Researcher: What is the target, and where does the binder sit?

Modeller: It is a DUF559 domain-containing protein from Micrococcaceae, possibly just one domain. The site spans helical residues from R14 to D36, a loop around F75, and a helical patch at W110 and F111. All structures and binding outcomes here are computed predictions, with no assay behind them.

Researcher: The target sequence is: MPRELLADQLRADRSGTALRALREIDMRAESIVEVDAQHLFRTNGIAYEAQVSIPGIGRVDFLLDGFLIVEIDGFAFHSQRADMLRDRDRNNASTVKGFAVLRYMPEHIWFNPDRVAAEIRAVLADRRQPTR

Our starting baseline, a helical minibinder, is: MSEEERREELRIIKDYARRKMEMIERYRTSGNPHLQTVARKRFQLLAELWSALKKLGRRETAEYAEGKLRYLLSKYKDPELERMFERNR

Folding the sequences together gives this model.
Amino acid sequence: MPRELLADQLRADRSGTALRALREIDMRAESIVEVDAQHLFRTNGIAYEAQVSIPGIGRVDFLLDGFLIVEIDGFAFHSQRADMLRDRDRNNASTVKGFAVLRYMPEHIWFNPDRVAAEIRAVLADRRQPTR
Amino acid sequence: MSEEERREELRIIKDYARRKMEMIERYRTSGNPHLQTVARKRFQLLAELWSALKKLGRRETAEYAEGKLRYLLSKYKDPELERMFERNR
């Protein structure tokens, strides 16, 4: 998001809280780690799709082999109970629809990339195909 | 805004600023040039948060974020970080 547009959004949304500004800044920070995760996937020969909308679940960070959802929790601000409820609903819906889910922190991507790759490969090797 | 909402806002923003400062320091000291670039970009975003908090009148959280930025400036003596800080002063 351009700096001028961010400033305009903050002025237009002043009835909201500083938490809205924080969430907007955090979204920009999370995009950085998503690029690093893609690099990790490519260098390890892991096929992926980014920013996939899945019916009944919503948009996920990565979908691997049509089966494994990989989410990167940059700094998820569950500042309200509604945010937490939505996160739980998405997680449950993924399981009900037969997706595997792995959730990582940026630190896992940056400091433990070989472990991340090994975990992903293990899940994909032992996978069940989700019903669509 | 209720007192409970104000306290929760304060807690969330301070925790965020502290965690980002710690992350920036870890990435900068990693010896990895890519992570050092990420650290500078994360510093810029924390500085922009500081600026936004000031504009919203959130004095205590703005001062807290400023403290984290100044800690990093004093420790690493990086002119690029100083320019990012000054642009958001």

The first step is K20M, in binder helix 1, where lysine only grazes target D26, G74 and F75. Is it likely to improve, impair or maintain binding?

Modeller: It likely improves binding greatly, and becomes the baseline. M20 makes no lasting contact, but binder M23 gains target E107 and W110, and binder R42 gains W110, while binder I13 loses target L22. The benefit may be indirect, with removal of a charge letting neighbours settle.

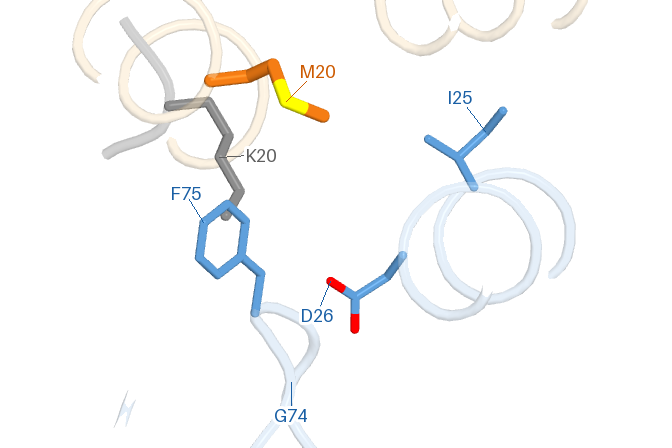
K20M, with the old side chain gray, the new one orange, and target I25, D26, G74 and F75 blue. In every panel, a dashed line is a polar contact in that particular model; the text goes by what most predictions agree on, which may be fewer bonds.

Researcher: Binder R26, also in helix 1, lies against target F111. How is binding affected by R26V?

Modeller: Hardly at all in the prediction, so the baseline stays. Valine loses the contact, which suggests it contributes little.

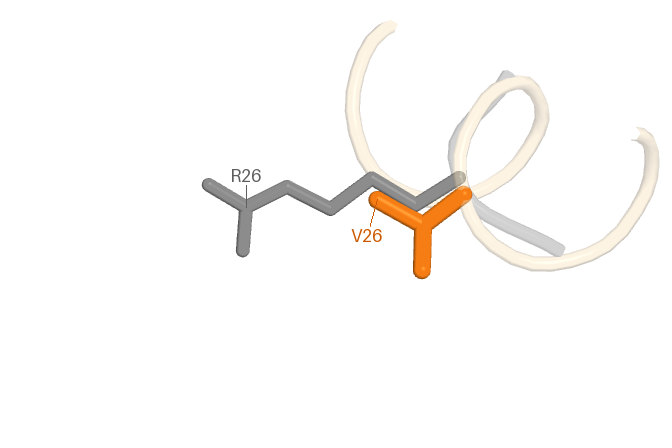
R26V, with no target residue close enough to draw.

Researcher: In binder helix 2, L49 rests on target L22 and I25. What does L49M do to the complex?

Modeller: It is predicted to weaken it, and is dropped. Methionine only brushes those residues, perhaps because its flexible chain fits less snugly. Binder R19 also loses target F75, though binder S30 gains target F111.

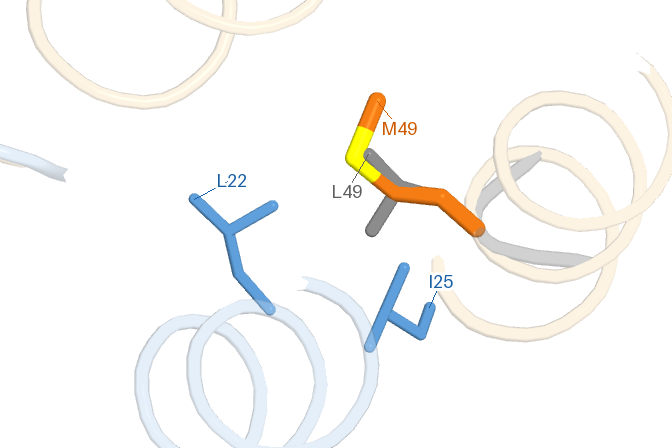
L49M beside target L22 and I25.

Researcher: Binder K41, in helix 2, just reaches target I32. Would K41Y be an upgrade?

Modeller: More of a wash in the model, so lysine stays. The ring rests on I32 and helix 1 gains target A76 and Q80, but binder M23 and R42 lose target W110. Those shifts may cancel.

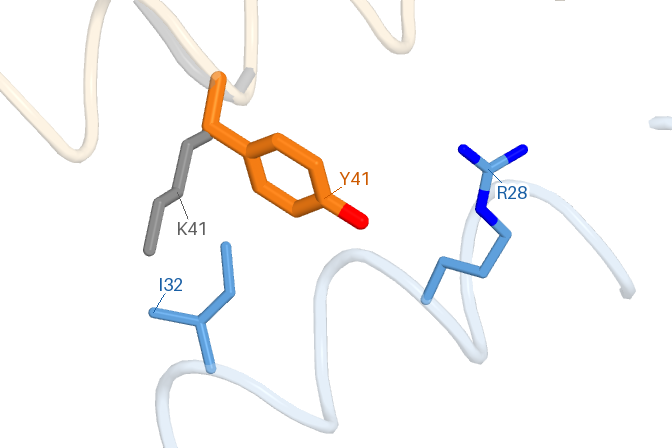
K41Y with target R28 and I32.

Researcher: In helix 2, binder L45 contacts target I25, R28 and A29, and binder E48 forms a salt bridge with R28. Is L45Q/E48Y a better binder than the baseline?

Modeller: It is predicted to be poorer, and neither change is kept. Y48 reaches target R3, L6 and I25, but the salt bridge disappears, and Q45 retains only I25 and A29. Losing hold of R28 may matter, though this step cannot apportion blame.

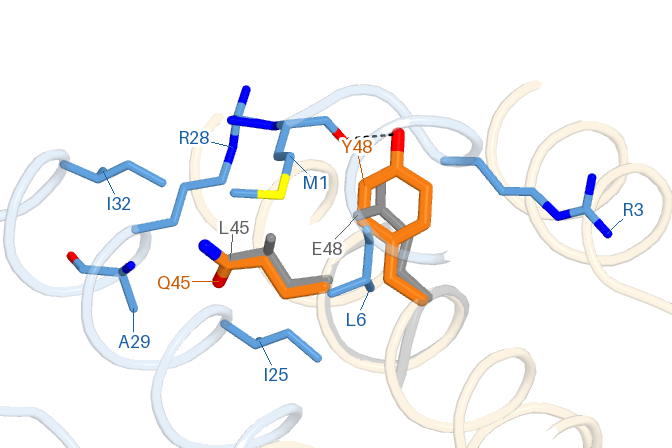
L45Q/E48Y with target residues including R3, L6, I25, R28 and A29.

Researcher: Binder Y27, in helix 1, leans on target W110 and hydrogen-bonds to it and to target D36. What is your estimate for Y27L?

Modeller: It likely improves binding by a wide margin, and joins the baseline. Leucine gives up both hydrogen bonds but touches W110 and target F111 together. A compact nonpolar side chain seems to suit this aromatic pair.

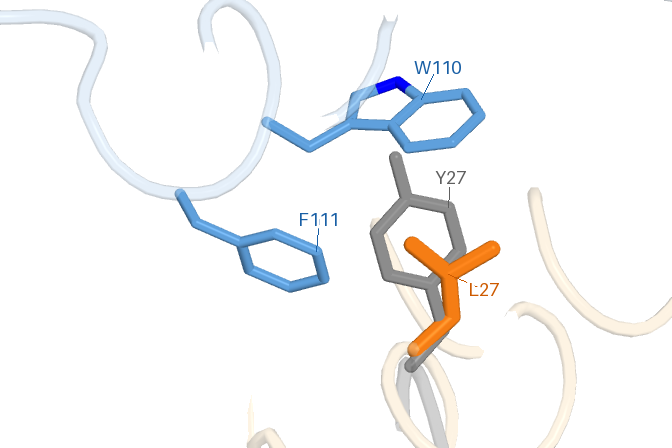
Y27L against target W110 and F111.

Researcher: Binder Y64, in helix 3, has no regular contact with the target. How does Y64F affect binding?

Modeller: No real effect is predicted, and we keep tyrosine. Phenylalanine also stays clear of the target. A hydrogen bond appears between binder R58 and the backbone of target R14, without evident benefit.

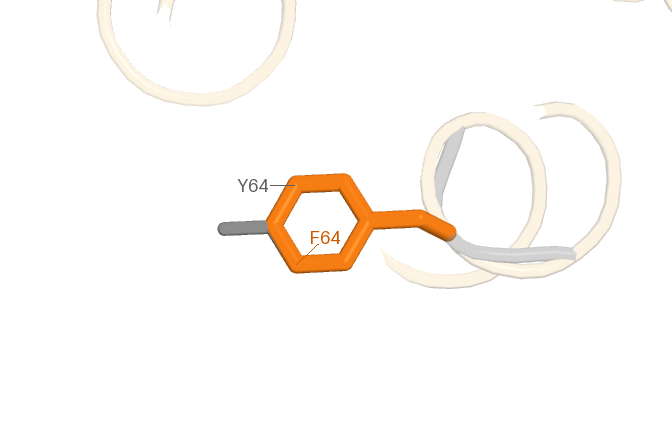
Y64F, with no target residue near enough to show.

Researcher: Binder L27 now sits against target W110 and F111. What does L27K do to the strength of the complex?

Modeller: It weakens it sharply in the prediction, so leucine stays. Lysine keeps W110 but loses F111, probably because a charged tip suits that greasy patch badly. Elsewhere, binder H34 loses some contact with target D36, and binder R42 gains target A29.

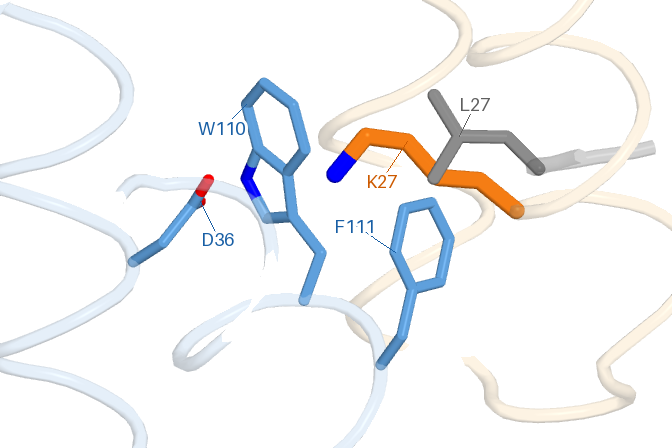
L27K with target D36, W110 and F111.

Researcher: Binder Y76, in helix 3, lies outside the interface. Suppose we swap in Y76F. An upgrade?

Modeller: A predicted wash, leaving the baseline alone. Phenylalanine is equally uninvolved, so the hydroxyl seems unimportant.

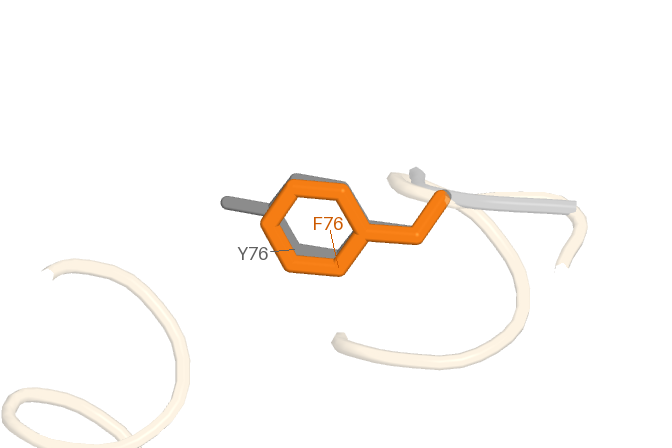
Y76F, with no target residue within drawing range.

Researcher: Binder Y16, in helix 1, touches target L22, D26 and F75 and hydrogen-bonds to D26. Binder L45 touches target R28 and A29. Does Y16F/L45V beat the baseline?

Modeller: It is computed to be a far poorer binder, and is discarded. F16 keeps L22 and D26 and trades F75 for target A76, but has no hydroxyl to bond with D26. The shorter V45 trades R28 for target I25. Either loss could contribute.

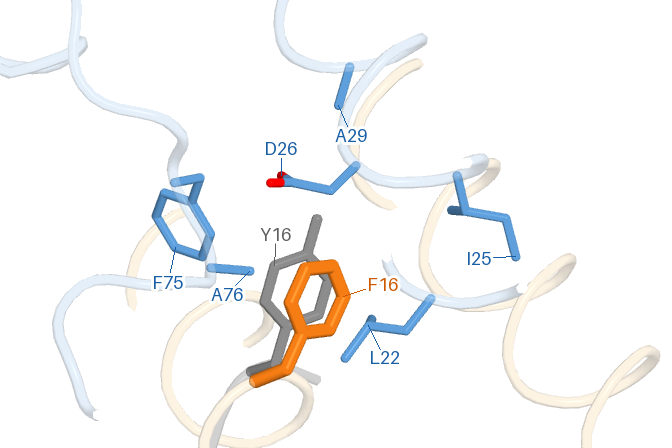
Y16F, with target residues including L22, D26, F75 and A76.

Researcher: Now take L45Q alone, with binder L45 still against target R28 and A29. Which way does binding go?

Modeller: It is likely impaired, so we retain leucine. Glutamine touches target I25 and A29 but misses R28, as valine does. Leucine probably has both the reach and the nonpolar surface to cover the hydrocarbon part of that arginine.

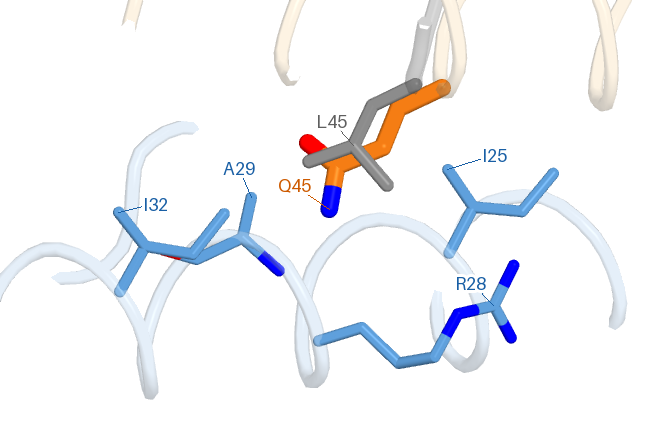
L45Q among target I25, R28, A29 and I32.

Researcher: Back to binder L49, on target L22 and I25. How is binding affected by L49Y?

Modeller: Very little, by prediction, and the baseline stands. Tyrosine holds both residues, adds target A21 and hydrogen-bonds to the backbone of target A18, while binder E9 and I13 lose A18. Firm contact with L22 and I25 may be why it fares better than methionine.

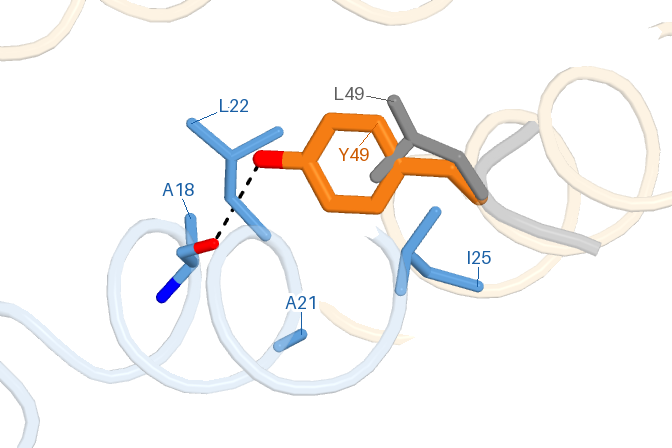
L49Y with target A18, A21, L22 and I25.

Researcher: In helix 2, binder H34 hydrogen-bonds to target D36, and binder L56 contacts target T17 and A18. What does H34N/L56I do to the complex?

Modeller: Nothing notable in the model, so neither is carried forward. Isoleucine keeps both contacts, while asparagine lets go of D36. That bond appears dispensable, at least in this pairing.

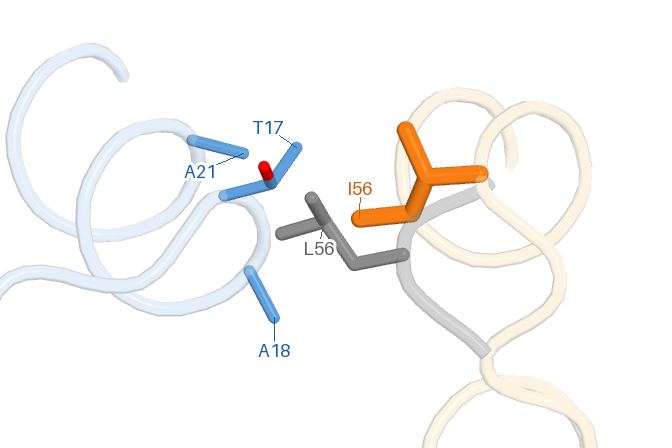
L56I near target T17, A18 and A21.

Researcher: Binder R58, in a loop, rests against target A18. Would R58Q be an upgrade?

Modeller: It is expected to be a wash, and arginine stays. Glutamine keeps that contact, although binder E9 loses A18. The charge seems unnecessary here.

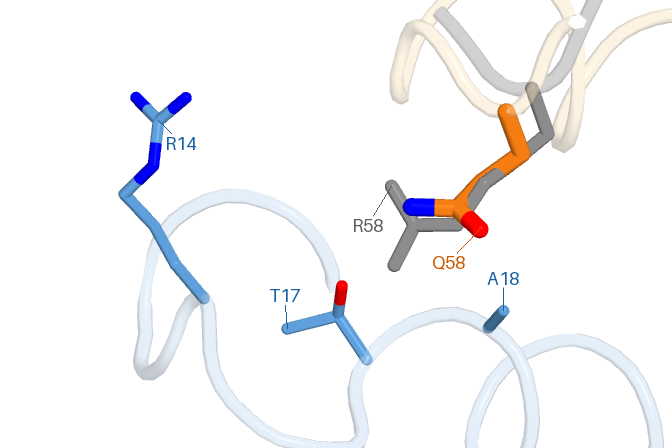
R58Q with target R14, T17 and A18.

Researcher: In helix 2, binder K41 touches target I32, and binder R42 touches target F75 and W110. How does K41R/R42L compare with the baseline?

Modeller: It is the better predicted binder and becomes the baseline. R41 stays on I32, while L42 contacts target A29 and W110. Binder M20 gains F75 as binder R19 loses it. Leucine plausibly suits these nonpolar surroundings, but this step alone cannot separate the changes.

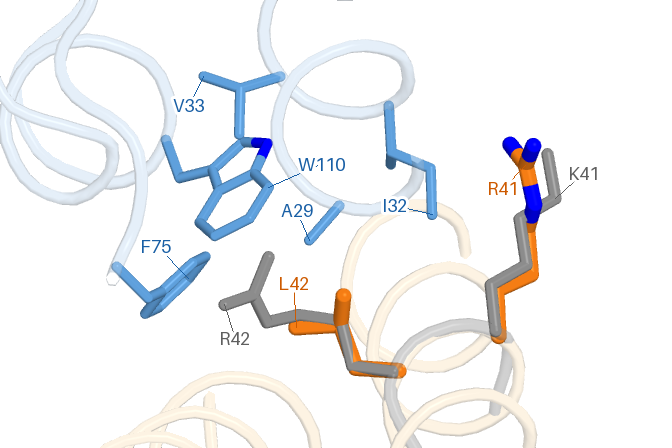
K41R/R42L with target residues including A29, I32, F75 and W110.

Researcher: Binder R41 lies on target I32. What is your estimate for the reversal, R41K?

Modeller: It likely maintains binding, so the baseline keeps arginine. Lysine touches I32 too, which points to R42L as the source of the previous gain.

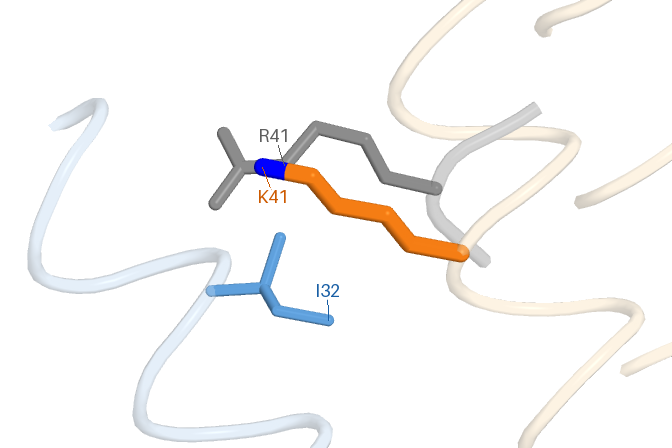
R41K beside target I32.

Researcher: Which design is best overall?

Modeller: The one carrying K20M/Y27L/K41R/R42L, predicted to bind far better than the start, with a confidently modelled interface. Its sequence is: MSEEERREELRIIKDYARRMMEMIERLRTSGNPHLQTVARRLFQLLAELWSALKKLGRRETAEYAEGKLRYLLSKYKDPELERMFERNR

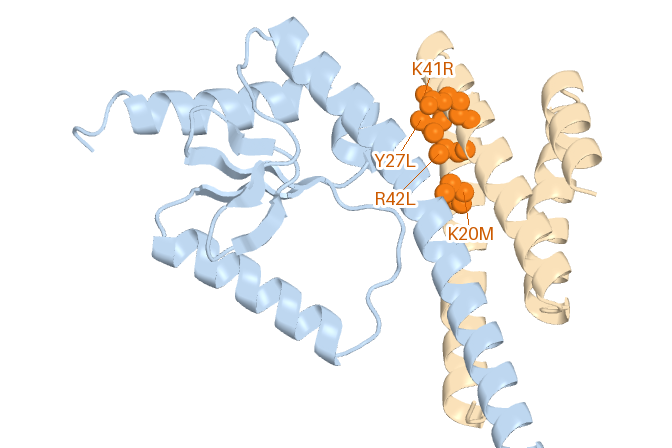
The final complex, with the target pale blue, the binder pale orange and the changed side chains as orange spheres.

Researcher: So what does this target want from a binder?

Modeller: The predictions favor nonpolar cover for target W110 and F111, supplied by binder M23, L27 and L35, with V38 and L42 also on W110. They prefer methionine to lysine at binder position 20, near target F75. Along the target's helical stretch, they favor binder L45 against R28 and A29, and leucine or tyrosine at binder 49 against L22 and I25.

Binder Y16's hydrogen bond to target D26 and binder E48's salt bridge to target R28 look worth keeping, though neither is tested alone. Binder positions 26, 41, 58, 64 and 76 tolerate the changes tried. The predictions argue against charge at binder 20, 27 and 42, glutamine at 45 and methionine at 49.